The target is the dinitrogenase iron-molybdenum cofactor biosynthesis protein from Methanobacterium.

Target sequence, possibly a single domain: MTLRVAVASSDGKFVNQHFGKATKFLIFDIEAEGKFEFVEVRNTAPSCVSYQQHDEEELIDTVDLLKDSRVVVVSQIGPGASQRVIDANMIPLMYPGFIEEALNEISLNLDKFE

Starting nanobody, numbered sequentially along the chain: QVQLQESGGGLVQPGGSLRLSCAASGFTDDISIIGWFRQAPGKEREFVAASLTDDNFPNYADSVKGRFTISTDNAKNTVYLQMNSLNSGDTAVYYCAAGGFDKTVRLNVDDMDYWGQGTQVTVSS

All structures and binding effects here come from computation, and none has been measured.

## Candidate 1: D55L

Q: True or false: D55L makes little difference to the starting design's predicted binding.

A: False; predicted binding deteriorates. The swap replaces an acidic side chain with a greasy one in CDR2, the nanobody's second binding loop. Neither version settles into a reliable position on the target, so contacts cannot explain the drop. The starting design remains the current lead.

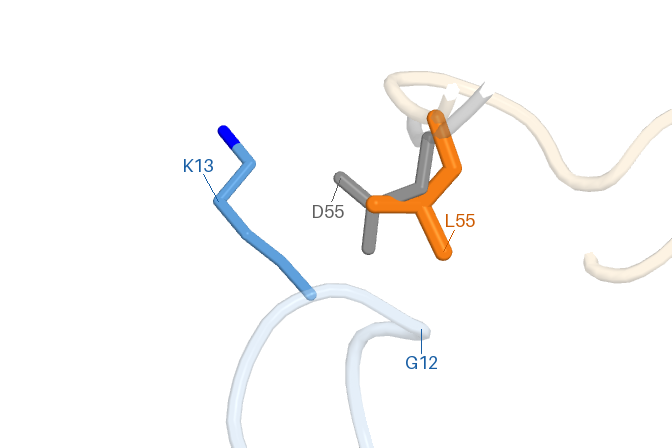
D55L near target Gly12 and Lys13, with the old side chain in gray, the new one in orange and target residues in blue. Throughout, dashed lines are the polar contacts of just the one model drawn; the discussion ignores those that don't recur across predictions.

## Candidate 2: F101Y

Q: What happens to predicted binding when the nanobody carries F101Y?

A: It probably stays level. Tyrosine adds a hydroxyl to this CDR3 ring, but the binder's Tyr101 finds no lasting partner on the target. The swap is not kept.

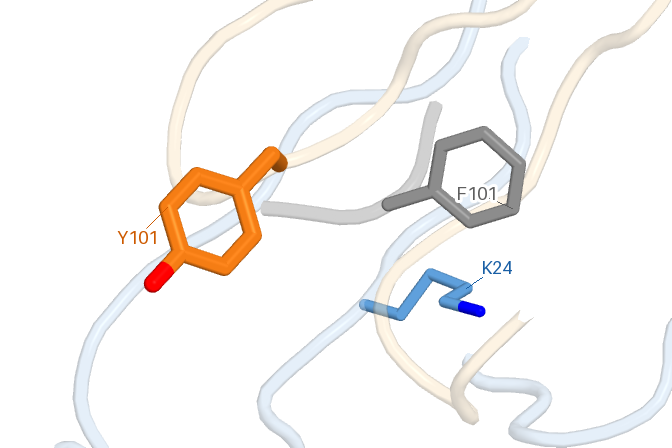
F101Y beside target Lys24.

## Candidate 3: D55E+F57L+V105F

Q: Is D55E+F57L+V105F expected to retain less affinity than the current lead?

A: Yes, it is predicted to retain less. CDR2 gets a longer acid and loses an aromatic ring, while CDR3 gains a ring. The docking remains uncertain, and no single swap can be blamed.

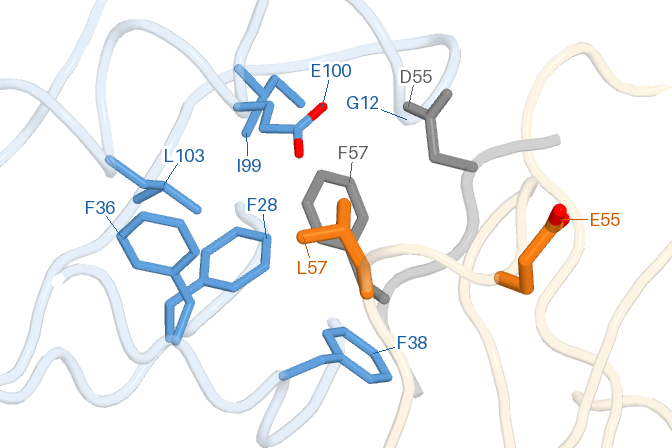
F57L and D55E, with target residues including Gly12, Phe28, Phe36 and Phe38.

## Candidate 4: I33L+G100Y+V105D

Q: True or false: I33L+G100Y+V105D leaves predicted binding much as it is.

A: False; it weakens in the model. These swaps reshape a hydrophobic side chain in CDR1 and add bulk and negative charge to CDR3. With no dependable binding position before or after, the cause is unclear.

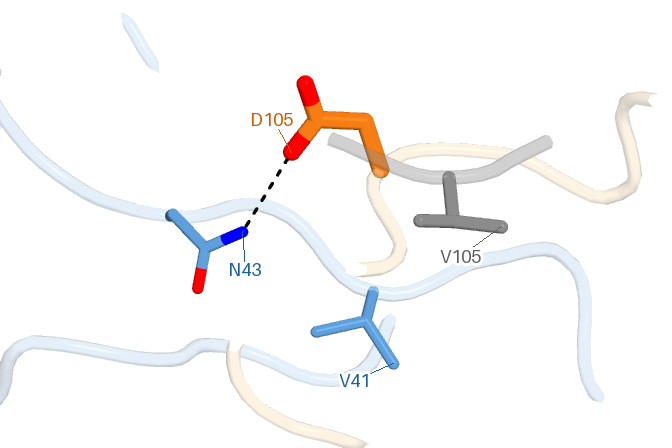
V105D near target Val41 and Asn43.

## Candidate 5: D54E

Q: How does predicted binding respond to D54E?

A: It probably holds steady. The CDR2 side chain grows by one carbon and keeps its charge, and the binder's Glu54 makes no consistent contact with the target. The current lead stays.

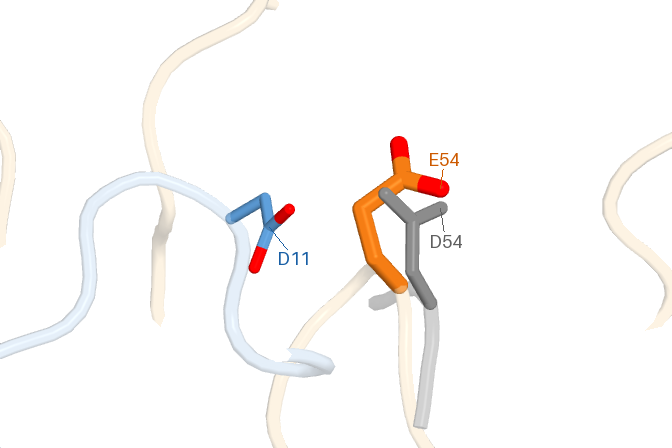
D54E beside target Asp11.

## Candidate 6: F57S+D102F+R106W

Q: Does F57S+D102F+R106W have less predicted affinity than the current lead?

A: Yes, it has less. CDR2 gives up a ring, and two charged CDR3 residues become aromatic. Large rings can bury plenty of surface, but here the nanobody still finds no convincing place to sit, and the swaps' effects cannot be separated.

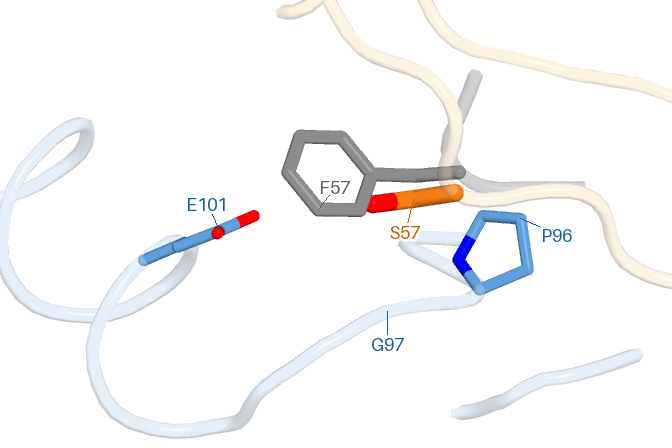
F57S with target Pro96, Gly97 and Glu101, the old binder overlaid on the new pose.

## Candidate 7: K103M

Q: True or false: K103M hardly alters computed binding.

A: False; computed binding declines. Methionine keeps much of lysine's reach at this CDR3 position but removes its positive charge. Neither version docks reliably, so there are no contacts to explain the loss.

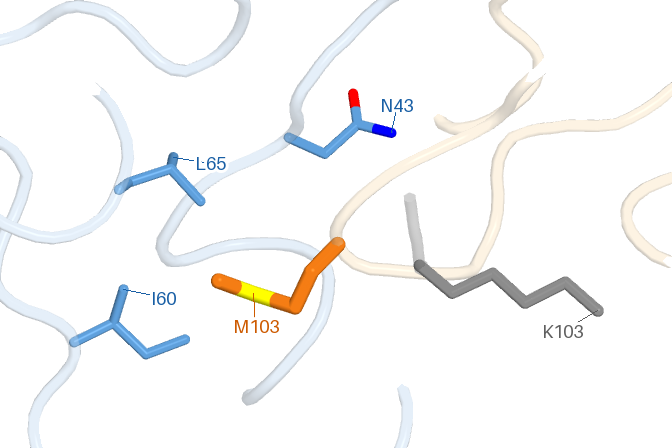
K103M with target Asn43, Ile60 and Leu65, the old binder overlaid on the new pose.

## Candidate 8: P58T

Q: What does P58T do to predicted binding?

A: Binding probably improves, and by a large margin. The nanobody now has a defined position on the target, with Thr58 in CDR2 forming a backbone-to-backbone hydrogen bond to Phe38, on a target strand.

Proline restricts the backbone and has no amide hydrogen to donate. Removing it plausibly lets CDR2 line up against that strand, so the gain may owe more to losing proline than to adding threonine. This becomes the current lead.

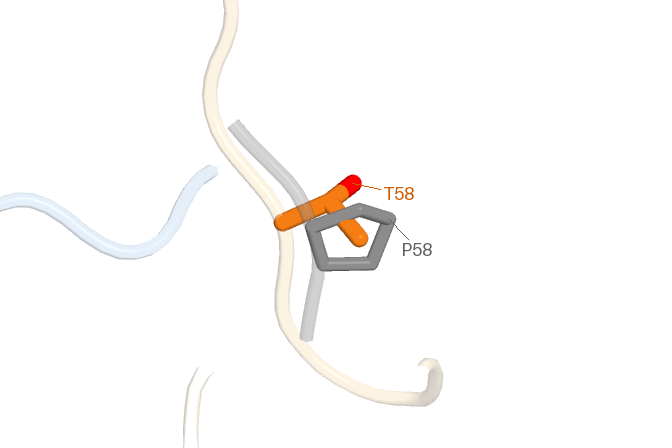
P58T, with no target residue close enough to be drawn.

## Candidate 9: V105I

Q: Is the V105I variant predicted to keep less affinity than the current lead?

A: Yes, far less. Both Val105 and Ile105 in CDR3 hydrogen-bond through their backbone to the backbone of target Val41, so the contacts don't explain the drop. One possibility is that even an extra carbon is hard to accommodate where the chains run so close.

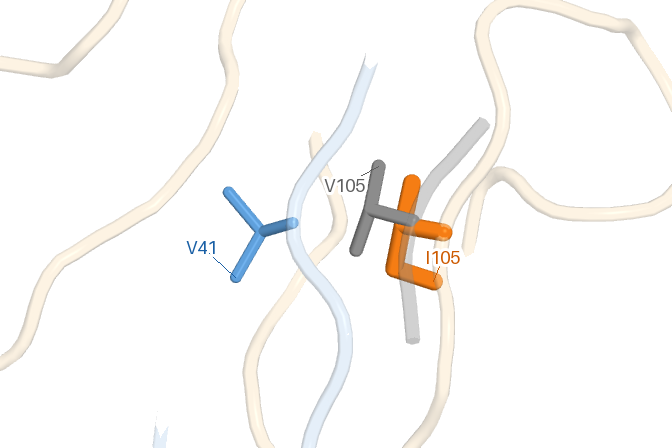
V105I beside target Val41.

## Candidate 10: I31S

Q: True or false: I31S has almost no effect on modelled binding.

A: False; modelled binding suffers. Ile31 in CDR1 rests against the target loop formed by Ser10, Asp11 and Gly12. Serine only grazes that loop and the target's nearby Lys24, Leu26 and Val41. A small polar side chain seems unable to fill the space that isoleucine occupies, so Ile31 stays.

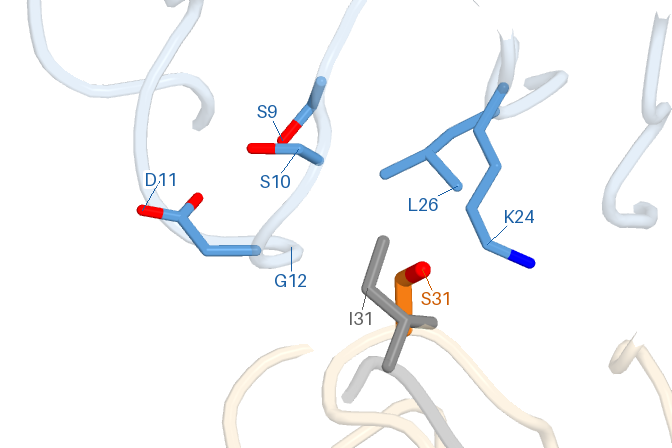
I31S among target Ser9, Ser10, Asp11, Gly12, Lys24 and Leu26.

## Candidate 11: L52W

Q: What becomes of predicted binding with L52W?

A: It probably deteriorates sharply. Leu52 in CDR2 nestles against the target's hydrophobic Leu26 and Phe38, whereas the tryptophan variant no longer docks reliably. Tryptophan is also hydrophobic, but its rigid double ring is likely too large for the site. The swap is dropped.

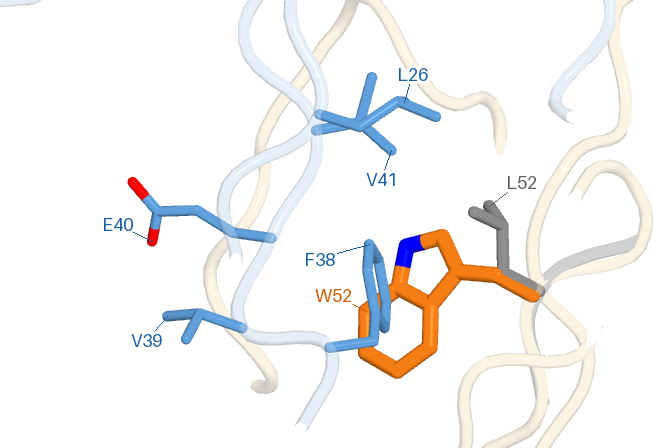
L52W overlaid on the earlier design's pose, with target Leu26 and Phe38 through Val41.

## Candidate 12: V105T

Q: Does V105T leave the nanobody with less predicted affinity than the current lead?

A: No, it is predicted to hold more. The backbone hydrogen bond to target Val41 persists, so the contacts alone don't account for the gain. Threonine has nearly valine's shape, with a hydroxyl in place of a methyl. It may avoid the crowding suspected for isoleucine while suiting a partly wet environment. The current lead now carries P58T+V105T.

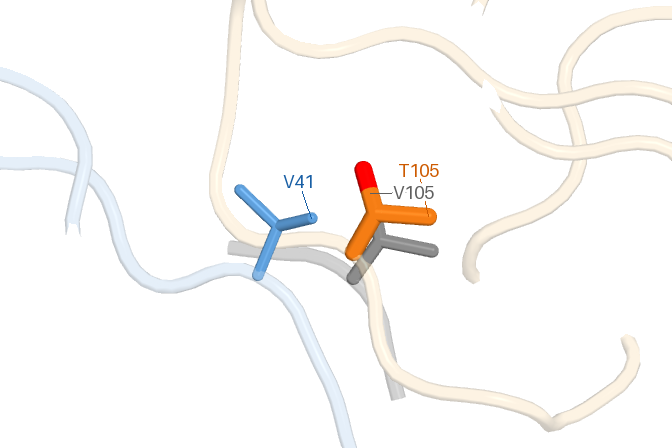
V105T beside target Val41.

## Candidate 13: K103V

Q: True or false: predicted binding stays about the same with K103V.

A: False; it falls steeply. The binder's Lys103 only brushes target Val41 and Asn43, yet with valine the nanobody loses its defined position. Such light contacts don't explain so large a loss. Since methionine also fared worse earlier, lysine's charge or polarity may matter here, and it stays.

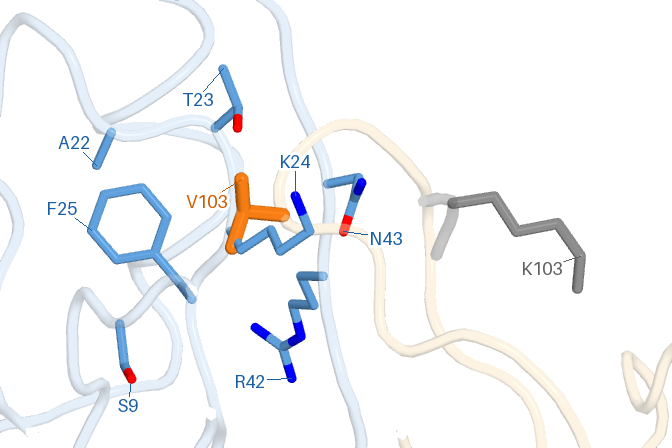
K103V overlaid on the earlier design's pose, with target residues including Lys24, Arg42 and Asn43.

## Candidate 14: F101S

Q: What is expected to happen to binding when the nanobody carries F101S?

A: Binding probably deteriorates a great deal. The binder's Phe101 lies against target Lys24 and Val41, and its backbone hydrogen-bonds to Asn43. Serine keeps the bond but loses the packing. Nearby, the binder's Lys103 gains a backbone bond to target Asn43, while Thr104 loses its bond to that residue's backbone.

The missing ring is the likely cost, which fits the neutral result for tyrosine in the starting design. Phe101 stays.

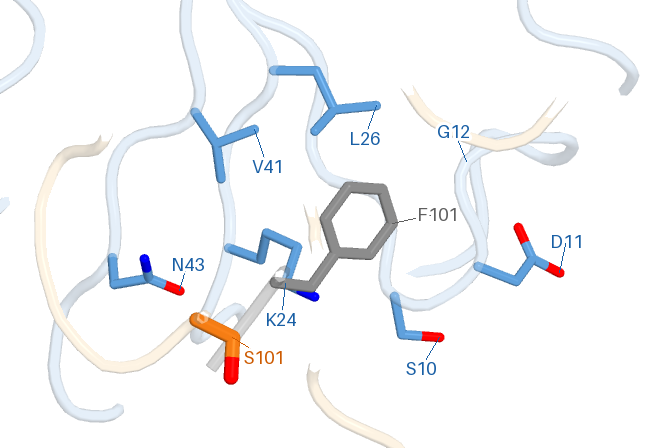
F101S with target residues including Lys24, Leu26, Val41 and Asn43.

## Candidate 15: T105M

Q: Is the T105M variant computed to retain less affinity than the current lead?

A: Yes, much less. The backbone bond to target Val41 survives, but the neighbors shift: the binder's Thr104 loses its hydrogen bond to the backbone of target Asn43, and Lys103 gains a backbone bond to Asn43. The longer side chain may be nudging CDR3 out of place. Together with the isoleucine result, this suggests a tight size limit, and Thr105 stays.

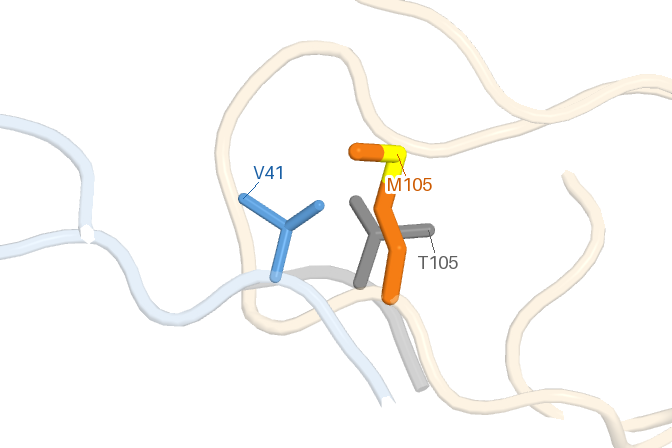
T105M beside target Val41.

## Candidate 16: D54L+D55G+T104Y

Q: True or false: D54L+D55G+T104Y changes predicted binding very little.

A: False; predicted binding improves. In CDR2, Asp54 only skims target Lys13, whereas Leu54 settles against target Asp11. Asp55 has no consistent partner, and Gly55 lightly touches the target loop from Asp11 to Lys13. Removing these acids may ease repulsion from Asp11.

In CDR3, Tyr104 gives up threonine's hydrogen bond to the backbone of target Asn43, keeps the contact with Arg42 and reaches Leu65. A broad ring suits both arginine's flat, charged tip and a greasy leucine.

Elsewhere, the binder's Ile31 gains packing and a backbone hydrogen bond with target Lys24, its Phe57 meets target Phe38, and its Asn59 stops packing against target Glu37. No one swap can claim the credit, and all three enter the current lead.

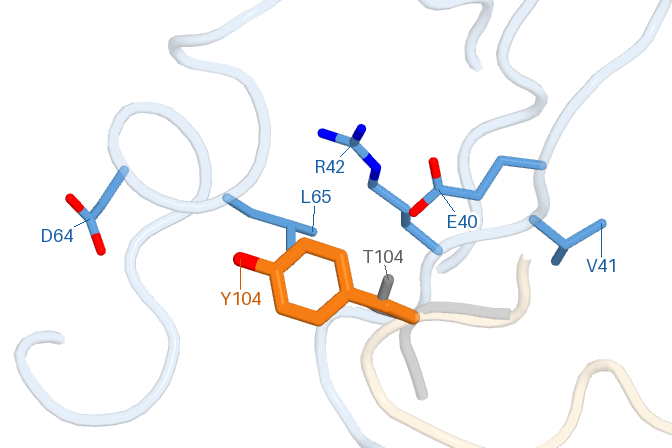
T104Y with target Glu40, Val41, Arg42, Asp64 and Leu65, the old binder overlaid on the new pose.

## Candidate 17: Y104D

Q: What happens to modelled binding with Y104D?

A: It probably deteriorates severely. The binder's Asp104 still touches target Arg42 and hydrogen-bonds to the backbone of Asn43, but it no longer reaches Leu65.

The change spreads. The binder loses backbone bonds from Ile31 to target Lys24 and from Gly100 to target Asn43, along with Phe57's packing on target Phe38. It gains backbone bonds from Thr58 to target Phe38 and from Lys103 to target Asn43. These bonds appear to be poor compensation for the ring, and aspartate's charge may be unwelcome near target Glu40 and Asp64. Tyr104 stays.

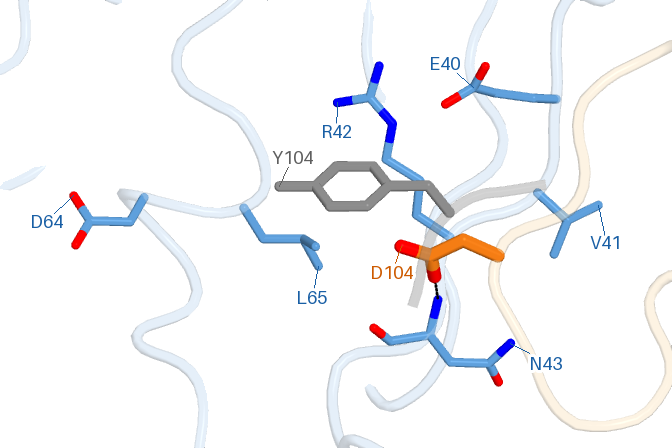
Y104D with target Glu40 through Asn43, Asp64 and Leu65.

## What this target wants

The best design carries D54L+D55G+P58T+T104Y+V105T. It has a confidently modelled interface and is predicted to bind far better than the start.

Final sequence: QVQLQESGGGLVQPGGSLRLSCAASGFTDDISIIGWFRQAPGKEREFVAASLTLGNFTNYADSVKGRFTISTDNAKNTVYLQMNSLNSGDTAVYYCAAGGFDKYTRLNVDDMDYWGQGTQVTVSS

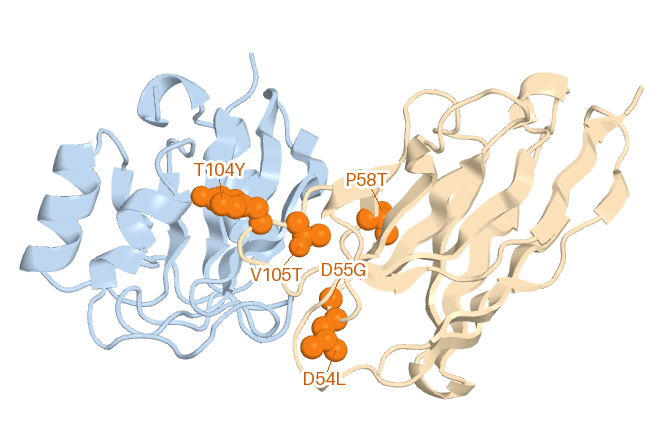
The final complex, with the target in pale blue, the binder in pale orange and side chains that differ from the start as orange spheres.

The predictions favor a binder that lays its backbone along the target's stretch from Phe38 to Asn43. The binder's Thr105 pairs with target Val41, the backbones of Gly100, Asp102 and Lys103 bond to target Asn43, and Phe101 bonds to target Ser47. The binder's Asn59 bonds to the backbone of target Phe38, and its framework Lys65 forms a salt bridge with target Glu37. Thr58's bond to target Phe38 is absent from the final model, which suggests that avoiding proline matters more than that particular bond.

Around these bonds, the models favor hydrophobic side chains of the appropriate size. The binder's Ile31 covers target Ser10, Asp11, Lys24 and Leu26, its Leu52 meets target Leu26 and Phe38, and its Tyr104 spans target Arg42 and Leu65. Binder Phe57 sits among target Phe28, Phe36, Phe38, Ile99, Glu100 and Leu103, while binder Ile33 and Leu107 also cover Phe38, though none of these three was varied alone.

On the binder, the predictions also favor a ring at 101, lysine at 103, compact threonine at 105 and, as part of a joint change, Leu54 and Gly55. They argue against proline at 58, serine at 31 or 101, tryptophan at 52, methionine or valine at 103, aspartate at 104, and side chains larger than valine at 105.